Biochemist: The site on this bacterial C_GCAxxG_C_C family protein mixes leucines and isoleucines with lysines, arginine, glutamates and asparagines. How does a minibinder cover the greasy patches while satisfying the polar groups between them?

The target: MNKFETTAANYYMNGFNCAQAVLVAYKEELSIPEKELLKISCGFGAGMGRLQNTCGAVSGAYMVIGLKFGKDSKEDNDAREKTYGLVREFDLEFKRKHISSNCKELLNCDLLSEDGQKYFKENNLSETICRKCVVDSVSILNKLLKK

The starting binder: QQELTDEEQKVLRNFRQRFPLYMRLFSQYKAIFKDEGLSDEEVFAKFMQTLYERFNGILFGLDGLSEASKERLAEIFDEELEQAAEEYSEAFSQ

Co-folded model of the target and the binder:
């Protein structure tokens, strides 16, 4: 694993969610304090607060793409279109590896239910599914950023 | 076939409950490869390999299950995944 993948995996395994882990792995490239990156991404974990929509590893990658290329003035529509294109490329590559970018479809258990939390913990889905999604999200993102 | 322990039966029930939920994602998975010149059989093989890796990853990461139990369950998973692949291939050929 390269430096970015290792960093993301370490944050994820040390108490941060999948969105936080992916975004913060790029803190030095982004020149944004770690604390701010962790706070802005926090709500995107567990598919956005356990609603289990878009996987946090995917949302975190989209935040990196936006911070690097995003439209920051009303005239720069080229930046928006580039950002959207990278998002669509990321989506395809992530789904090649993981079939879906939806947290509920990835885990097939309800994180807002007692039974779903029990299944998630007992089957170590944090490591067997979510950690892999974090590492693969960074791997895909690195390929897109180096073209 | 040997009798399964209670723990093995629980793991197998979890697999059987969730396997059909993943299978329903095949059509959207196939759309990802629409421009790559792969046959439906080739895409299905990729899909099934992904599921195989996912369920075996979960299985071999379980605590409280002996290595012998994990190996026995992995064989059952493989047989059921192979059966699903054969049924898909047969239906496609019709």
């Amino acid at each position: 694993m390269n430096k970015f993948e290792t960093t993301a995996a370490n944050y994820y395994m040390n108490g941060f969610n999948c969105a936080q882990a992916v975004l913060v792995a790029y803190k030095e490239e982004l020149s944004i304090p770690e604390k701010e990156l962790l706070k802005i991404s926090c709500g995107f974990g567990a598919g956005m607060g356990r609603l289990q929509n878009t996987c946090g590893a995917v949302s975190g990658a989209y935040m990196v793409i936006g911070l690097k290329f995003g439209k920051d003035s009303k005239e720069d529509n080229d930046a928006r279109e580039k950002t959207y294109g990278l998002v669509r490329e990321f989506d395809l590559e992530f789904k090649r590896k993981h079939i879906s970018s939806n947290c509920k479809e990835l885990l097939n258990c309800d994180l807002l239910s007692e039974d779903g939390q029990k299944y998630f913990k007992e089957n170590n889905l944090s490591e067997t599914i979510c950690r892999k999604c974090v590492v693969d999200s960074v791997s895909i993102l690195n390929k897109l950023l180096k073209k | 076939q040997q009798e399964l322990t209670d723990e093995e039966q629980k793991v197998l029930r979890n697999f059987r409950q969730r396997f059909p939920l993943y299978m329903r994602l095949f059509s959207q998975y196939k759309a990802i490869f629409k421009d790559e010149g792969l046959s439906d059989e080739e895409v299905f093989a990729k899909f099934m390999q992904t599921l195989y890796e996912r369920f075996n990853g979960i299985l071999f990461g379980l605590d409280g299950l002996s290595e012998a139990s994990k190996e026995r369950l992995a064989e059952i998973f493989d047989e059921e995944l192979e059966q699903a692949a054969e049924e898909y291939s047969e239906a496609f050929s019709q």

Structural biologist: Each mutant alters the binder and is compared with the parent, the best design so far. All structures and binding effects here are computed, and only experiments could confirm them.

Biochemist: Ile32 in helix 1 packs against target Lys95 and Arg96, while Gly57 in helix 2 grazes target Thr128. Does Ile32Leu/Gly57Ala cost us binding?

Structural biologist: No, it gains predicted binding and becomes the parent. Leu32 adds target Leu92 and a backbone hydrogen bond with Arg96. Leucine's shape may fit better, though alanine could also steady helix 2.

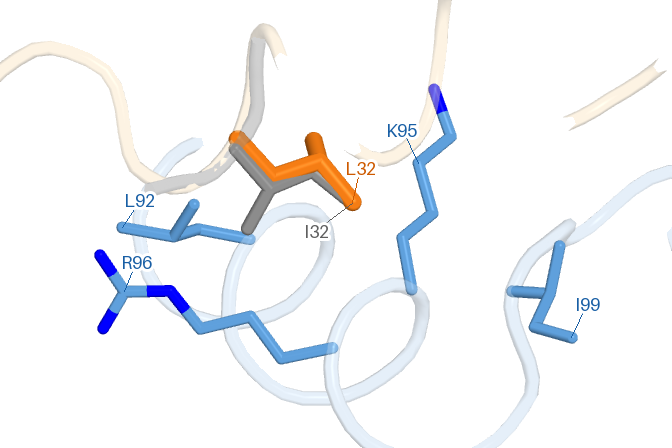
Ile32Leu near target Leu92, Lys95 and Arg96, with the old side chain gray, the new orange and target residues blue. Throughout, dashed lines are the polar contacts of just the one model drawn; a bond that most other predictions lack is treated as absent in the text.

Biochemist: In helix 1, Arg18 and Tyr29 hydrogen-bond to the target backbone at Asn108 and Arg96, and Phe33 lies against Arg96. Loop residue Leu62 touches target Asn123. Does Arg18Ala/Tyr29Arg/Phe33Tyr/Leu62Val retain less affinity?

Structural biologist: Yes, far less is predicted. Both hydrogen bonds go. Arg29 pairs with target Glu105 but sits near Lys95, so repulsion may add to the damage.

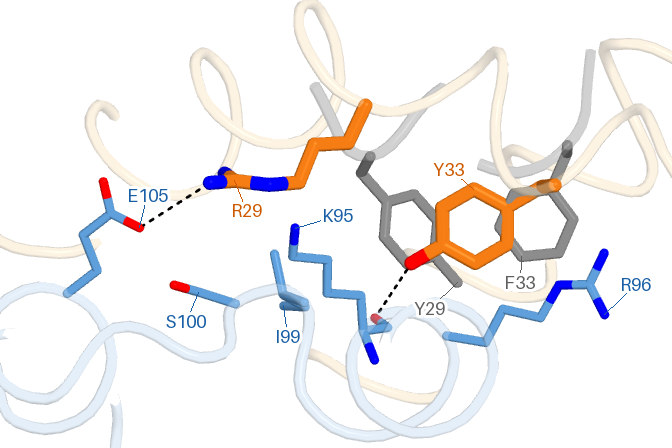
Tyr29Arg and Phe33Tyr near target Lys95, Arg96 and Glu105.

Biochemist: Arg18 also rests on target Tyr119; Arg72 in helix 3 has no lasting contact. Does Arg18Ser/Arg72Lys reduce affinity?

Structural biologist: Yes, it reduces predicted affinity. Ser18 only brushes target Asn108 and Tyr119, probably lacking arginine's reach.

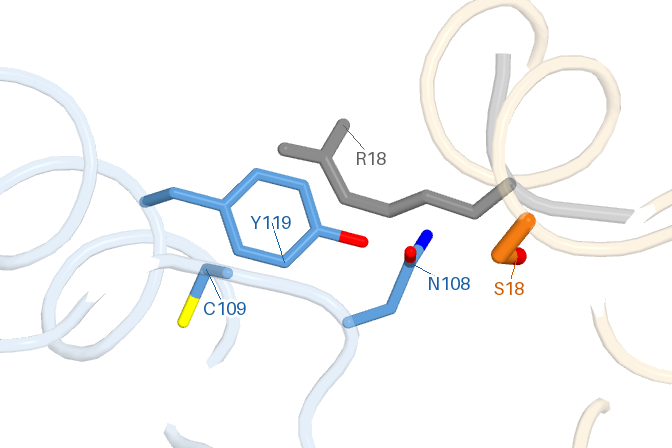
Arg18Ser near target Asn108 and Tyr119.

Biochemist: Arg18Ser/Phe33Tyr changes that arginine and the ring against target Arg96. Beneficial, detrimental or neutral?

Structural biologist: Detrimental, as modelled. Tyr33 keeps the packing, and Ser18 hydrogen-bonds to target Asn108 but misses Tyr119. Losing arginine is the likely common cause in both serine mutants.

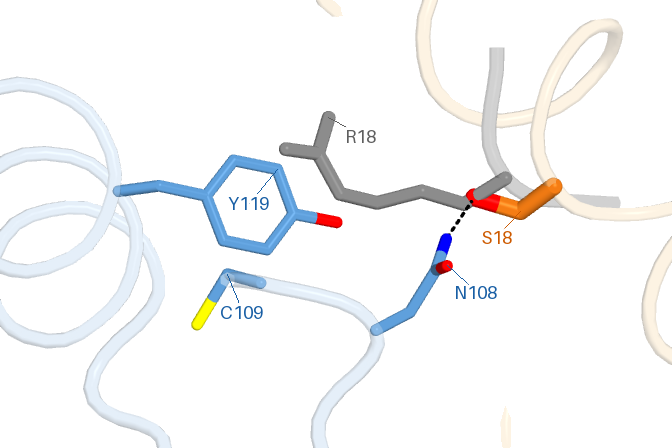
Arg18Ser beside target Asn108, Cys109 and Tyr119.

Biochemist: Like Arg18, Tyr22 in helix 1 bonds to the target backbone, at Leu106. Ala85 and Ala91 in helix 3 make no contact. Is binding preserved, improved or reduced by Arg18His/Tyr22Asp/Ala85Arg/Ala91Leu?

Structural biologist: Greatly reduced, in the prediction. His18 packs against target Asn108 and Tyr119, but Asp22 loses touch. Neither keeps its hydrogen bond, plausibly because both are shorter.

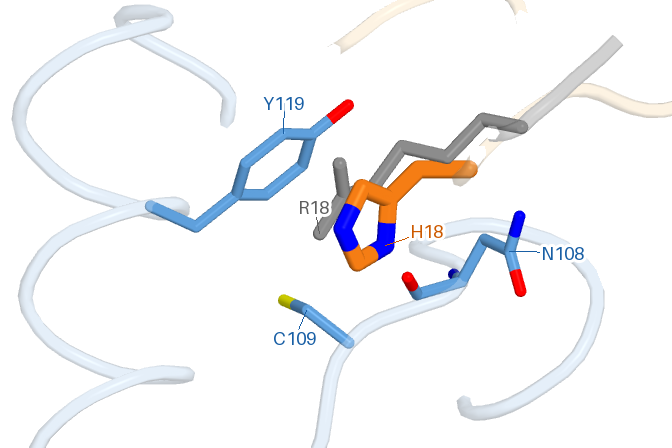
Arg18His near target Asn108 and Tyr119.

Biochemist: Leu32 spans target Leu92, Lys95 and Arg96; Ile58 in helix 2 covers target Asn123 and Leu125. Is binding better after Leu32Val/Ile58Leu?

Structural biologist: No, it is predicted to be worse. Val32 keeps only Lys95, and Leu58 shifts to target Ile129. Shape seems to matter even among similar hydrophobic residues.

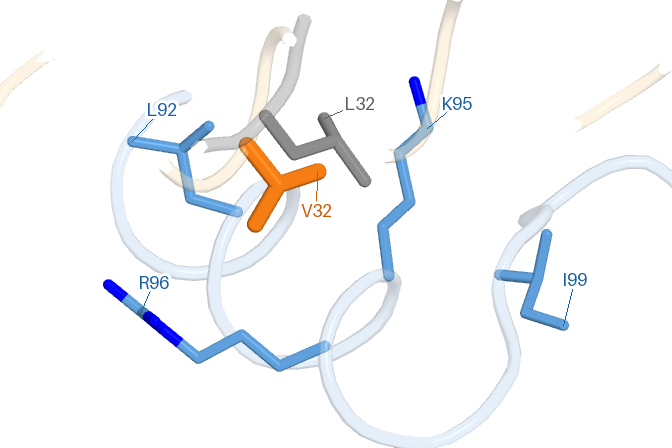
Leu32Val near target Leu92, Lys95 and Arg96.

Biochemist: Lys10 in helix 1 forms a salt bridge with target Glu122, while Tyr22, Phe33 and Ile58 meet target Leu106, Arg96 and Leu125, respectively. Does Lys10Ile/Tyr22Leu/Phe33Leu/Ile58Tyr cost us anything?

Structural biologist: Yes, much predicted binding is lost. Tyr58 hydrogen-bonds to target Asn123, but that apparently cannot offset losing the salt bridge, Phe33's packing and the hydrogen bonds from Arg18 and Tyr22.

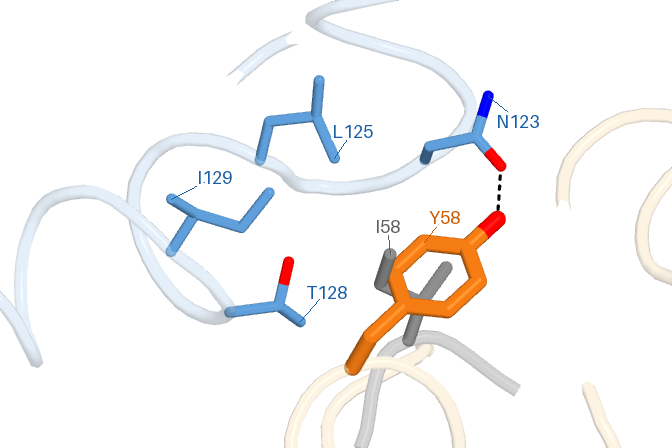
Ile58Tyr near target Asn123, Leu125 and Thr128.

Biochemist: Leu32 and loop residue Glu36 both hold target Arg96. In helix 2, Leu51 contacts target Ile99 and Ala57 skims Thr128. Does Leu32Ile/Glu36Asp/Leu51Ala/Ala57Glu retain less affinity?

Structural biologist: Yes, far less, as computed. Asp36 keeps the salt bridge and Glu57 reaches target Lys132, but Ile32 loses the backbone bond and Ala51 hardly meets Ile99. The binder may settle differently, since Arg18 and Tyr22 also lose their usual hydrogen bonds.

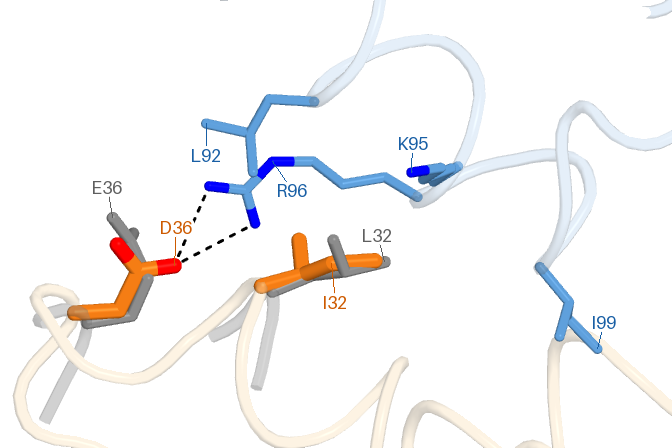
Leu32Ile and Glu36Asp near target Lys95 and Arg96.

Biochemist: Leu25 in helix 1 and Phe47 in helix 2 both press on target Ile99, with Leu32 by target Leu92 and Ile58 by Leu125. Does Leu25Tyr/Leu32Met/Phe47Ala/Ile58Met reduce affinity?

Structural biologist: Yes, predicted affinity falls sharply. No reliable bound structure emerges, so contacts cannot tell us why.

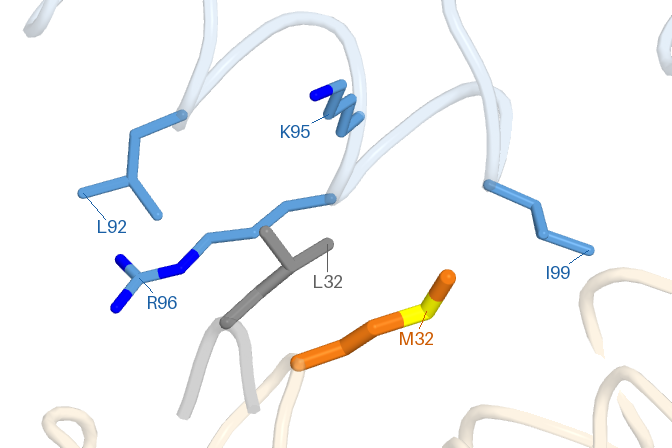
Leu32Met, laid onto the parent's pose, near target Leu92, Lys95 and Arg96.

Biochemist: In helix 1, Asn14 touches target Tyr119, and Leu21 and Tyr22 touch Asn108. Leu62 meets target Asn123. Which label suits Asn14Gly/Leu21Ile/Tyr22Phe/Leu62Pro?

Structural biologist: Strongly detrimental, by prediction. Ile21 keeps its contact and Pro62 meets target Glu127. Phe22 lies against target Ile99, lacking the hydroxyl that bonded to Leu106. That loss may contribute, as may glycine loosening the helix.

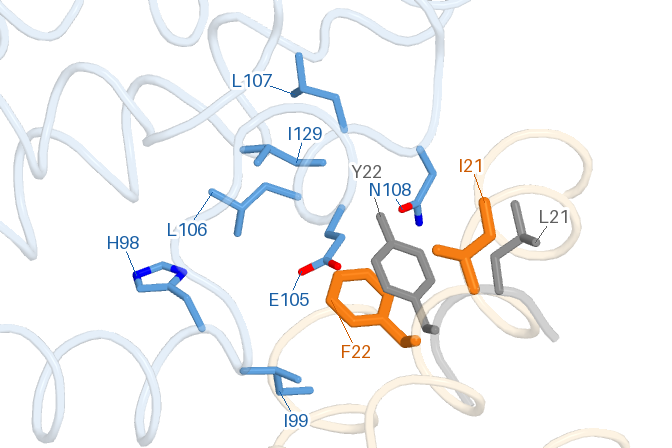
Tyr22Phe and Leu21Ile near target Ile99, Leu106 and Asn108.

Biochemist: With Leu62 against target Asn123, is binding preserved, improved or reduced by Leu62Met alone?

Structural biologist: Preserved, in the model, and the parent stays. Met62 merely brushes target Glu122 and Asn123, suggesting leucine's contact contributes little.

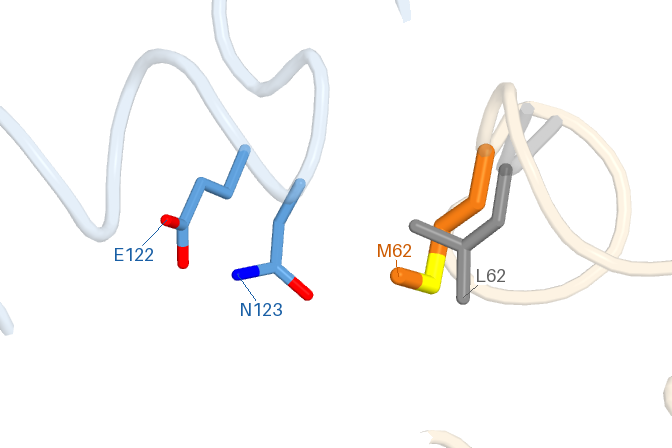
Leu62Met near target Glu122 and Asn123.

Biochemist: Thr50 in helix 2 packs against target Ile99. Is binding better after Thr50Ile?

Structural biologist: Yes, it is predicted to be better, and this becomes the parent. Ile50 keeps the contact, and Ala57 now settles against target Thr128. Replacing a hydroxyl with hydrocarbon probably suits the greasy Ile99.

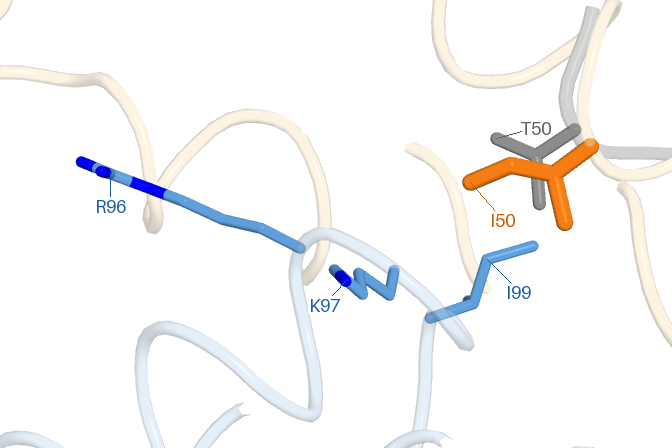
Thr50Ile near target Arg96, Lys97 and Ile99.

Biochemist: Tyr29 bonds to target Arg96 and packs against it and Ile99. Gln17, Gly61 and Phe77, in helices 1, 2 and 3, lack steady contacts. Does Gln17Tyr/Tyr29Phe/Gly61Ser/Phe77Met cost us binding?

Structural biologist: No, it gains predicted binding, and all four mutations enter the parent. Phe29 keeps the packing without the hydrogen bond, Ser61 hydrogen-bonds to target Asn124, and Tyr17 and Met77 stay clear. Serine is a plausible contributor, but its effect is not isolated.

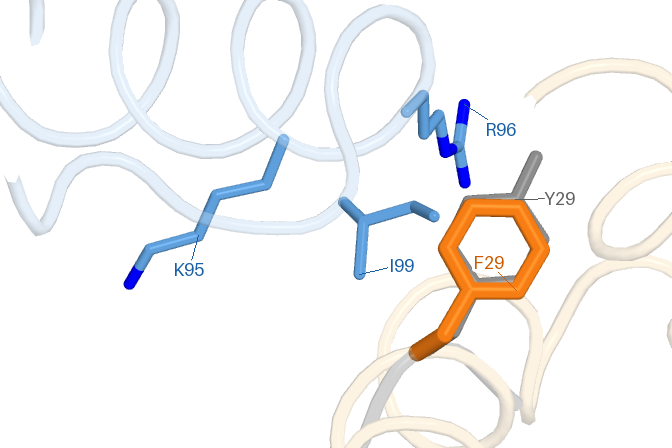
Tyr29Phe near target Arg96 and Ile99.

Biochemist: Asn14, Glu36, Ile50 and Ile58 contact target Tyr119, Arg96, Ile99 and Leu125, respectively. Does Asn14Trp/Glu36Gln/Ile50Trp/Ile58Leu retain less affinity?

Structural biologist: Yes, far less is expected, and its placement is uncertain. The tryptophans may crowd the interface, and glutamine cannot form the salt bridge.

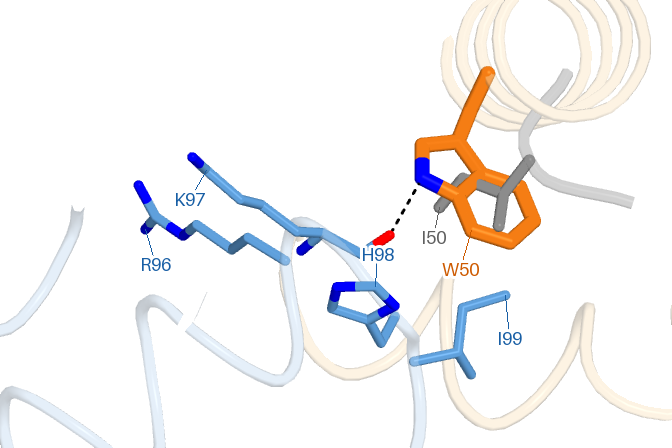
Ile50Trp near target Arg96 and Ile99.

Biochemist: Gln28 in helix 1 grazes target Ile99, Ser100 and Glu105, and Ser61 bonds to target Asn124. Does Gln28Glu/Ser61Asp reduce affinity?

Structural biologist: Yes, it reduces modelled affinity. Asp61 still bonds to Asn124, but loses the backbone bond and sits near target Glu127, while Glu28 approaches Glu105. Repulsion between acids is a likely reason.

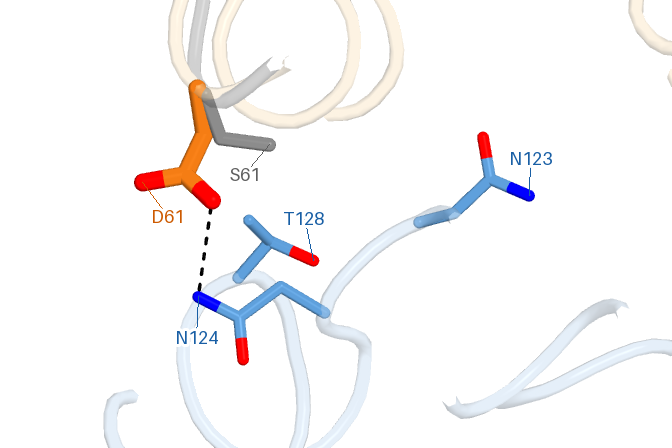
Ser61Asp near target Asn124 and Thr128.

Biochemist: Arg18 and Arg54, the latter in helix 2, bond to the target backbone at Asn108 and His98. Leu51 and Ile58 cover target Ile99 and Leu125. How would you label Arg18Gln/Leu51Pro/Arg54Ser/Ile58Asn?

Structural biologist: Severely detrimental in the prediction, with no trustworthy pose. Proline may disrupt helix 2, though any of the four could contribute.

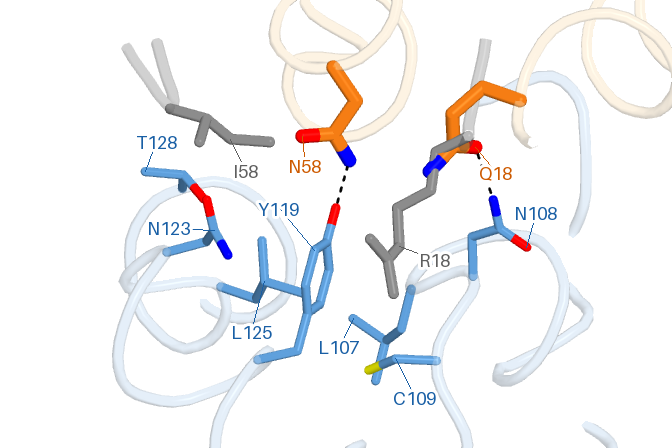
Arg18Gln and Ile58Asn near target Asn108, Tyr119 and Leu125.

Biochemist: Leu21 touches target Asn108, Leu32 and Glu36 hold Arg96, and Arg54 meets target His98 and Ile129. Is binding preserved, improved or reduced by Leu21Lys/Leu32Phe/Glu36Arg/Arg54Tyr?

Structural biologist: Predicted binding is greatly reduced, and the binder cannot be placed with confidence. Arg36 might repel target Arg96, its predecessor's partner.

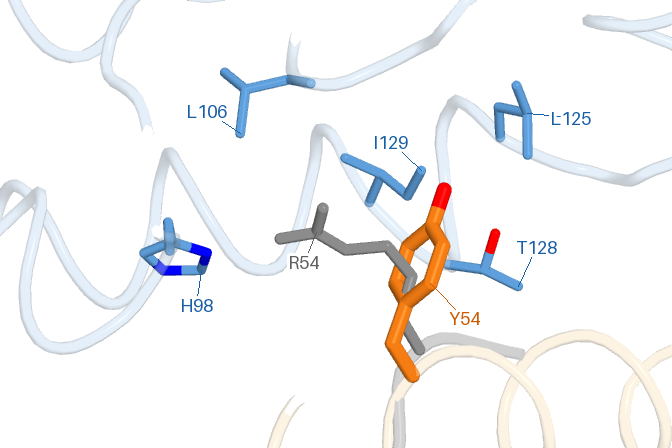
Arg54Tyr, laid onto the parent's pose, near target His98 and Ile129.

Biochemist: Which design is best overall?

Structural biologist: The one carrying Gln17Tyr/Tyr29Phe/Ile32Leu/Thr50Ile/Gly57Ala/Gly61Ser/Phe77Met. It is predicted to bind far better than the start, with a confidently modelled interface.

Its sequence: QQELTDEEQKVLRNFRYRFPLYMRLFSQFKALFKDEGLSDEEVFAKFMQILYERFNAILFSLDGLSEASKERLAEIMDEELEQAAEEYSEAFSQ

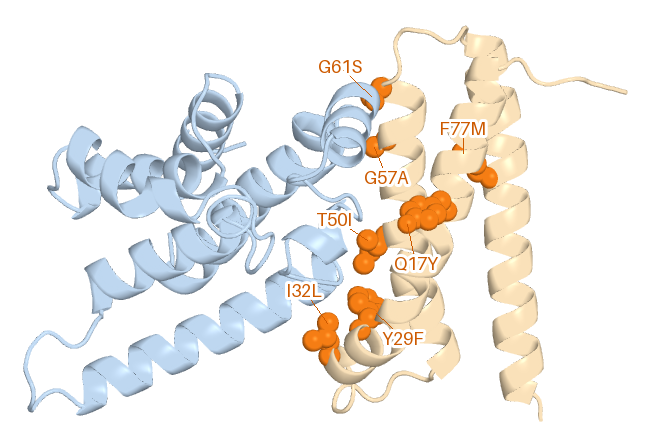
The final complex, target pale blue and binder pale orange, with side chains that differ from the start as orange spheres.

Biochemist: So what does this target want?

Structural biologist: The predictions favor hydrophobic cover for target Ile99, from binder Leu25, Phe29, Phe47, Ile50 and Leu51, with Leu32 reaching target Leu92 and Ile58 on Leu125. They favor long hydrogen-bond donors, Arg18, Tyr22 and Arg54, for the target backbone, and a small, neutral Ser61 for target Asn124. Binder Glu36 and Lys10 supply opposite charges for target Arg96 and Glu122.

They disfavor shortening Arg18 or Tyr22, placing acids near target Glu105 and Glu127, and crowding or stripping the cluster around Ile99. Most of these preferences are inferred from combined mutations; Ile50 is the only improvement isolated.